The starting design is a 123-residue nanobody that sits against a site made mostly of β-strands on the sporulation protein YqfC from Sporosarcina. None of the binders described here has been made or assayed, so their structures and binding effects are all predictions.

Target sequence: MKKLFALHPSITIDEFNSVRITGNYQLTTLTEQSVSLQTDDYALTIRGEDVTVLELTEQHVYISIIELTEVSIRHKPAEEKLYES

Starting nanobody: QLQLVESGGGLVQAGGSLRLSCTASGFDLVMGWFRQGPGKEREFVASIISADGITNYADSVKGRFTISRDNAKNTLYLQMNSLKSEDTAVYYCAAGRRLYSLKPEGTSDYDYWGKGTRVTVSS

Predicted structure:
Amino acid sequence: MKKLFALHPSITIDEFNSVRITGNYQLTTLTEQSVSLQTDDYALTIRGEDVTVLELTEQHVYISIIELTEVSIRHKPAEEKLYES
Amino acid sequence: QLQLVESGGGLVQAGGSLRLSCTASGFDLVMGWFRQGPGKEREFVASIISADGITNYADSVKGRFTISRDNAKNTLYLQMNSLKSEDTAVYYCAAGRRLYSLKPEGTSDYDYWGKGTRVTVSS
Repeated sequence: MKKLFALHPSITIDEFNSVRITGNYQLTTLTEQSVSLQTDDYALTIRGEDVTVLELTEQHVYISIIELTEVSIRHKPAEEKLYES
Repeated sequence: QLQLVESGGGLVQAGGSLRLSCTASGFDLVMGWFRQGPGKEREFVASIISADGITNYADSVKGRFTISRDNAKNTLYLQMNSLKSEDTAVYYCAAGRRLYSLKPEGTSDYDYWGKGTRVTVSS
């Protein structure tokens, strides 16, 4: 476990051209048009153009998107949480 | 002023093992190994995403090579087992400060390159 202090888990969409996630996460897919990731409680898919990860640490990811077209946030079933935690 | 410095190359018998290392900055989002054999194009070997540890391997090395990173030492490793004469090449460490793909197999996915370390596999 590498949590230093209680980083507040968050998902922030800023100006429709960037997404910042704090807390535990795992990237699952990344292409020029999409990124998918999971947090402790949520699965996210973000679509657009020129999707690029600009900052990536153990508890922080910052994603740049041109022409954001979709943000999908799905609360994970309890069964998936057990498998992933 | 990022510099990537490879080490660990040398001469080894077929079937043997060798471990390459590469010292990096610690700000890289992705690192990888490429190689260039005699008379061949530079080709992808393996990649690792620094934070998540997600790895990707060329088919020709799957099951024989293992990429890893020690984040505390900012050191990338390539453990090469069951070496074949076809693995003879100059091996290059590469690093990227942006991440465009979870399978970054292209040279354009990387910003910085080492000078390479030679691996020779004798039969």

Numbering runs sequentially along each chain, not by an antibody scheme. Binder L29 rests on target V53, L54, E55 and L56, and binder A51 on target L56 and T57. In the nanobody's CDR3 loop, R98 lies against target T52 and L54, Y100 against target T52, and L102 across target L27 to L30. Binder L99 contacts target L30 and V53 and shares a backbone hydrogen bond with the latter. Each mutant is compared with its parent, the best design up to that point.

The first mutant, L29F+D52E, enlarges both the leucine on target V53 to L56 and an aspartate that grazes target Y25. It is predicted to bind worse and is set aside. No reliable pose emerges, so contacts cannot explain the loss.

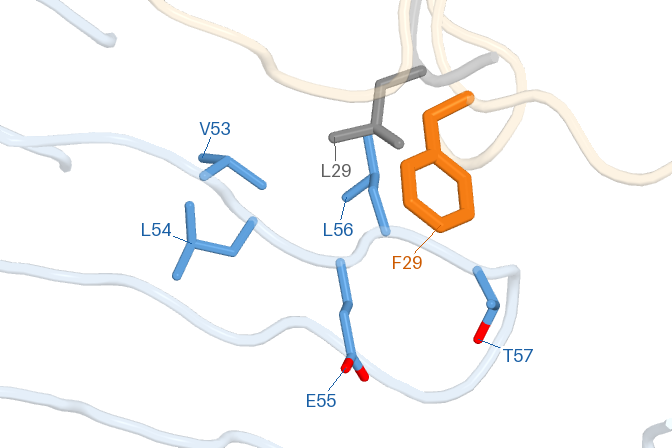
L29F beside target V53 to T57, with the old side chain gray, the new one orange and target residues blue. The close-ups each come from a single predicted structure, whose polar contacts are dashed; the text follows the consensus of the predictions, so the two can differ.

Y100R+G106K replaces the tyrosine on target T52 and a glycine with no stable target contact. This mutant is a better predicted binder and becomes the parent. Binder R100 still lies against target T52, hydrogen-bonds to it and forms a salt bridge with target D50, while binder K106 finds no lasting partner. The new charge pair is the likely reason, although the two substitutions are not tested separately.

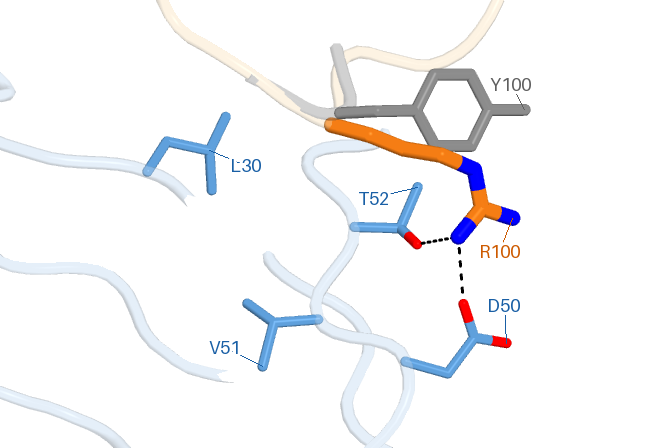
Y100R with target L30, D50, V51 and T52.

R97L+S101T alters two peripheral residues that brush target L54 and L30, respectively. The calculation favors the pair, and both are carried forward. The new side chains touch the target as lightly as the old ones, and binder L29 loses its contact with target V53, so the contacts leave the gain unexplained.

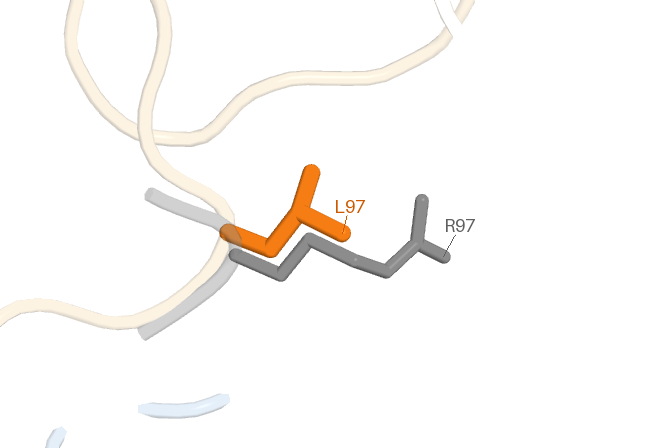
R97L, with no target residue near enough to be drawn.

In A51S+R100N, the alanine on target L56 and T57 gains a hydroxyl, and the arginine bonded to target D50 and T52 becomes a short amide. Predicted binding is much weaker, and the parent stands. Binder S51 keeps the alanine's contacts, but N100 only rests on target E32, and binder L102 loses target T28. Removing the arginine's salt bridge and hydrogen bond plausibly contributes.

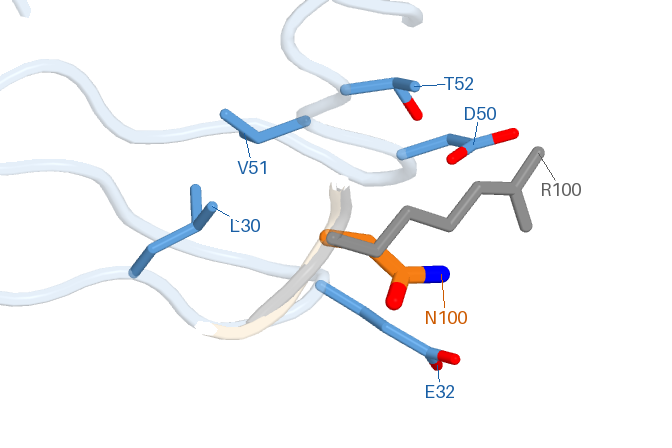
R100N with target L30, E32 and D50 to T52.

L29Q+I54L changes the leucine on target L54, E55 and L56, along with an isoleucine that skims target L27. The result is a far poorer predicted binder and is dropped. Binder Q29 contacts target E55 and hydrogen-bonds to the backbone of target L56, but no longer packs against either leucine, and binder L54 has no stable contact. The new hydrogen bond probably does not repay the lost nonpolar packing.

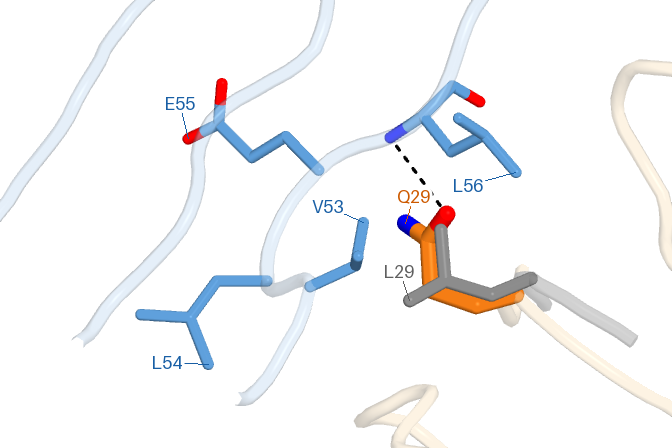
L29Q with target V53 to L56.

I54Y+L102Y puts tyrosines in place of that same isoleucine near target L27 and the leucine spanning target L27 to L30. It is strongly disfavored by the calculation. The mutant cannot be placed with confidence, so crowding by either ring is only a possibility.

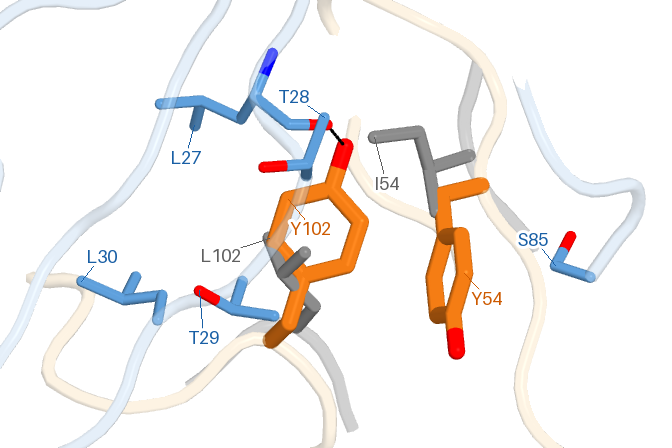
L102Y and I54Y with target L27 to L30 and S85.

D52M+R100E replaces the aspartate at the fringe of target Y25, L27 and L56, and reverses the charge of the arginine paired with target D50. It is predicted to bind far worse. Binder M52 gains packing against target L27 and L56, while binder L102 loses target L27 and T28. Binder E100 hydrogen-bonds to target T52 and, backbone to backbone, to target E32, but its charge lies close to both E32 and D50. Repulsion from this acidic pair likely helps outweigh the added contacts.

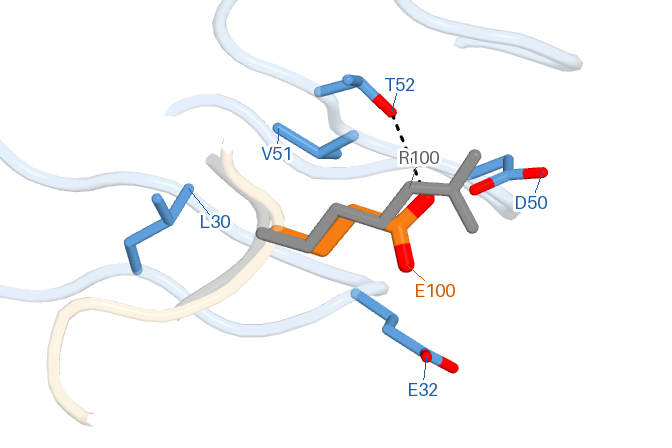
R100E with target L30, E32 and D50 to T52.

Still on the same parent, L99Y+T101I changes the leucine that contacts target L30 and bonds to the backbone of target V53, plus the threonine grazing target L30. The pair is predicted to weaken binding greatly. No dependable pose is obtained. A larger ring might disturb the backbone pairing, but neither substitution can be singled out.

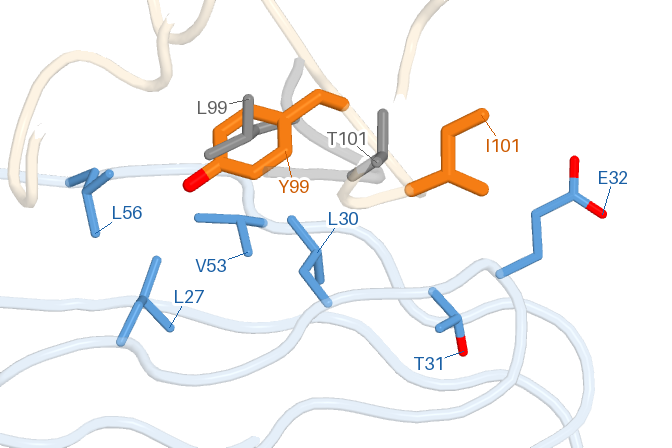
L99Y and T101I with target L27, L30, T31, E32, V53 and L56.

R100Q+L102Y exchanges the arginine on target D50 and T52 for a neutral amide, and the leucine on target L27 to L30 for tyrosine. This is a much poorer predicted binder, with no well-defined placement. Glutamine cannot form the salt bridge, and both mutants containing L102Y fare badly, so either change could be responsible.

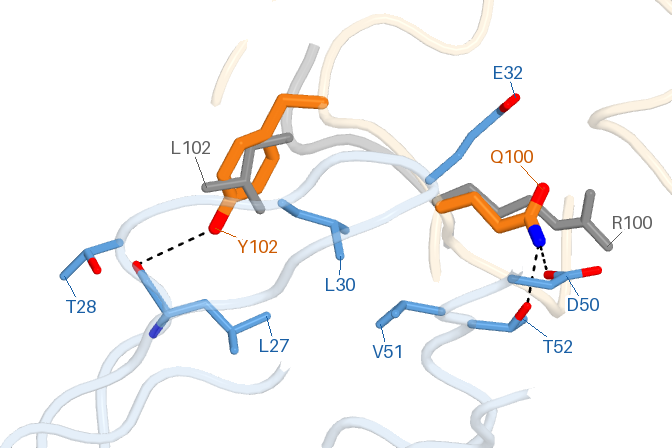
R100Q and L102Y with target L27, T28, L30, E32 and D50 to T52.

D52F+L102A puts a ring where the aspartate skims target Y25, L27 and L56, and trims the leucine on target L27 to L30 to a methyl group. The calculation strongly disfavors it and yields no trustworthy pose. Alanine may be too small to cover the leucine's patch, though the phenylalanine could also interfere.

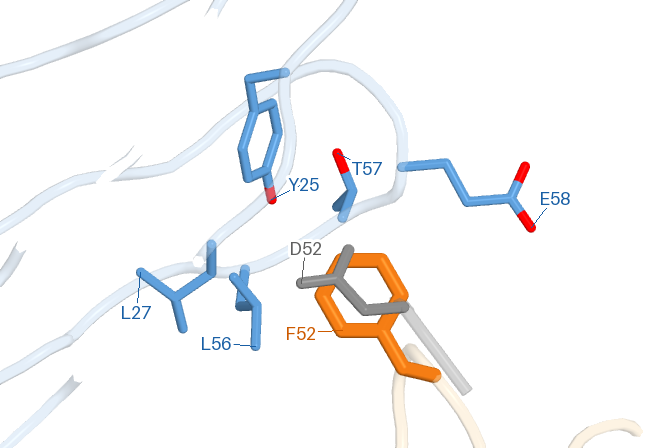
D52F with target Y25, L27 and L56 to E58.

In D52R+R100G, the same lightly engaged aspartate becomes arginine, and the side chain bonded to target D50 and T52 is removed. The mutant is predicted to bind much worse. Binder R52 hydrogen-bonds to the backbone of target Y25 and E58 and lies against Y25 and L56. However, binder G100 hardly reaches the target, and binder L102 loses target T28. These losses appear to exceed any gain.

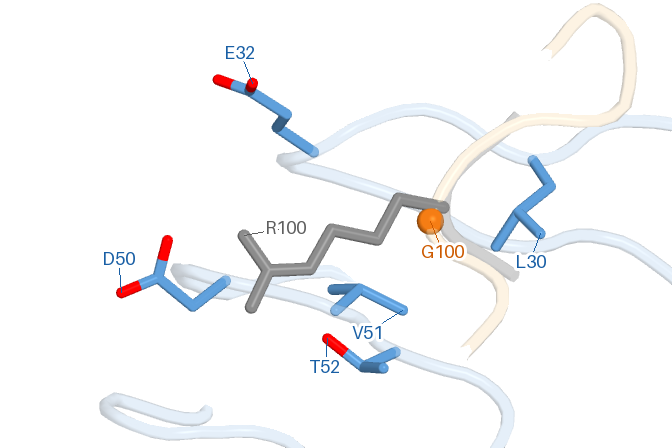
R100G with target L30, E32 and D50 to T52.

R100S changes only the arginine that engages target D50 and T52. Alone, it is predicted to weaken binding sharply, and the parent is retained. Serine makes just glancing contact with target L30 to E32, V51 and T52. This isolates the arginine's importance, which probably comes from its reach and positive charge.

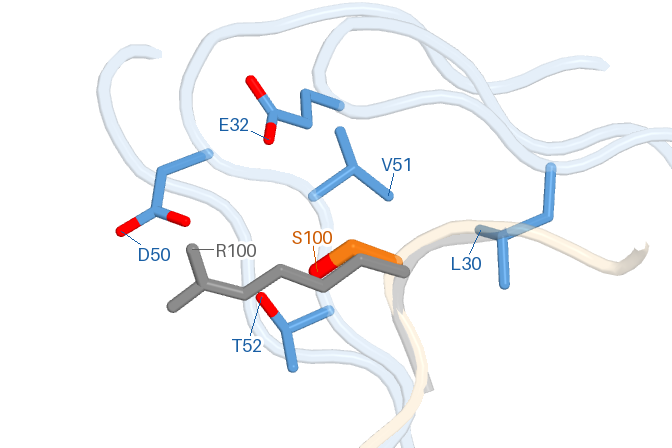
R100S with target L30, E32 and D50 to T52.

L29W+L102H introduces aromatic rings for two leucines, the first on target L54 to L56 and the second on target L27 to L30. A far poorer predicted binder results. Its pose is uncertain, but the outcome is consistent with these strand surfaces suiting leucine better than a rigid ring.

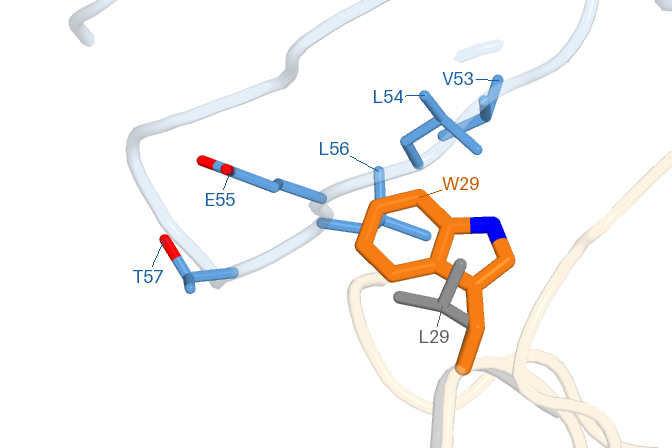
L29W laid onto the parent's pose, with target V53 to T57.

D52Q swaps the aspartate that grazes target Y25, L27 and L56 for a longer, neutral amide. This mutant is predicted to bind far better and becomes the parent. Binder Q52 hydrogen-bonds to the backbone of target Y25 and L27, forms further hydrogen bonds with target Q26, and packs against all three and L56. Elsewhere, binder L29 regains target V53, and binder R100 adds a salt bridge to target E32. Glutamine likely suits this strand because it reaches farther than aspartate and its side chain can donate hydrogen bonds as well as accept them.

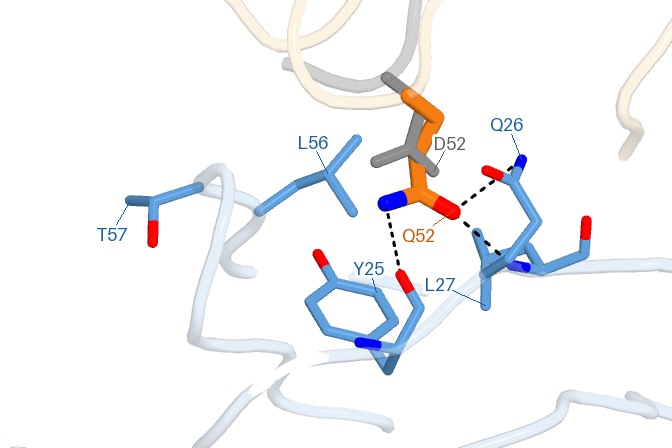
D52Q with target Y25, Q26, L27, L56 and T57.

T101E+L102F places a charge where threonine brushes target L30 and enlarges the leucine on target L27 to L30. The combination is strongly disfavored by the calculation and is not kept. Both new residues touch the same target residues as before, but binder Q52 loses its packing against target Y25 and its hydrogen bonds with target Q26. The added bulk or charge may shift the nanobody enough to loosen that network.

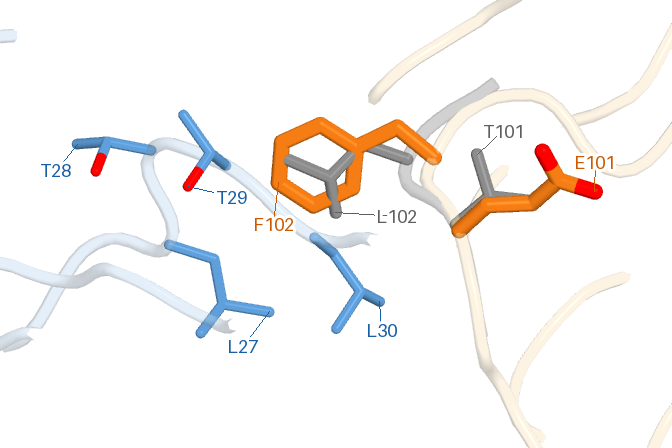
L102F and T101E with target L27 to L30.

L29N+R100Y replaces the leucine on target V53 to L56 and restores tyrosine where arginine engages target E32, D50 and T52. It is predicted to bind worse than the parent. Binder N29 trades packing for hydrogen bonds to the backbone of target L54 and L56, and binder Y100 keeps only its packing against target T52. The new bonds probably fall short of replacing the nonpolar contacts and salt bridges.

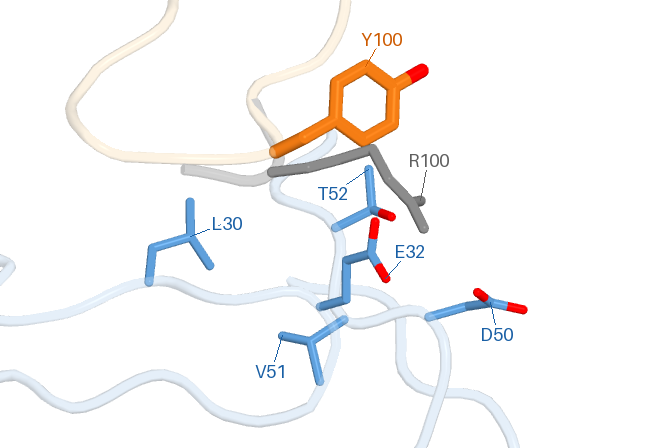
R100Y with target L30, E32 and D50 to T52.

The best design overall carries D52Q+R97L+Y100R+S101T+G106K. It is a far better predicted binder than the starting nanobody, and its interface is modelled with confidence.

Final sequence: QLQLVESGGGLVQAGGSLRLSCTASGFDLVMGWFRQGPGKEREFVASIISAQGITNYADSVKGRFTISRDNAKNTLYLQMNSLKSEDTAVYYCAAGLRLRTLKPEKTSDYDYWGKGTRVTVSS

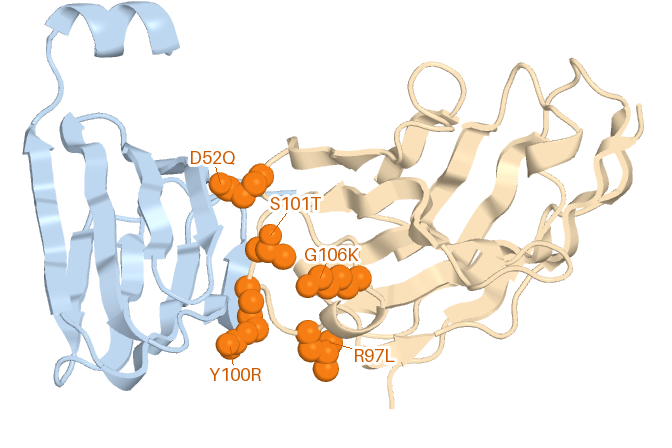
The whole final complex, with the target pale blue, the binder pale orange and side chains that differ from the start as orange spheres.

Against this target, the predictions favor compact nonpolar packing combined with two polar anchors. Binder position 52 does best with glutamine, a neutral amide that reaches target Y25 to L27, and binder position 100 with arginine, whose long, positive side chain pairs with target E32 and D50. Single substitutions support both choices. The favored packing comes from binder L29 on target V53 to L56, binder L102 on target L27 to L30, and binder L99, which also pairs with the backbone of target V53. Binder A51 and R98 add supporting contacts, while L97, T101 and K106 are retained without a clear role at the interface.

The predictions argue against short, neutral or acidic replacements for binder R100. They also disfavor aromatic replacements for the three packing leucines, amides at binder position 29 and alanine at 102, although that evidence comes only from paired substitutions. In these models, a new hydrogen bond is favored when the existing packing and salt bridges are preserved alongside it.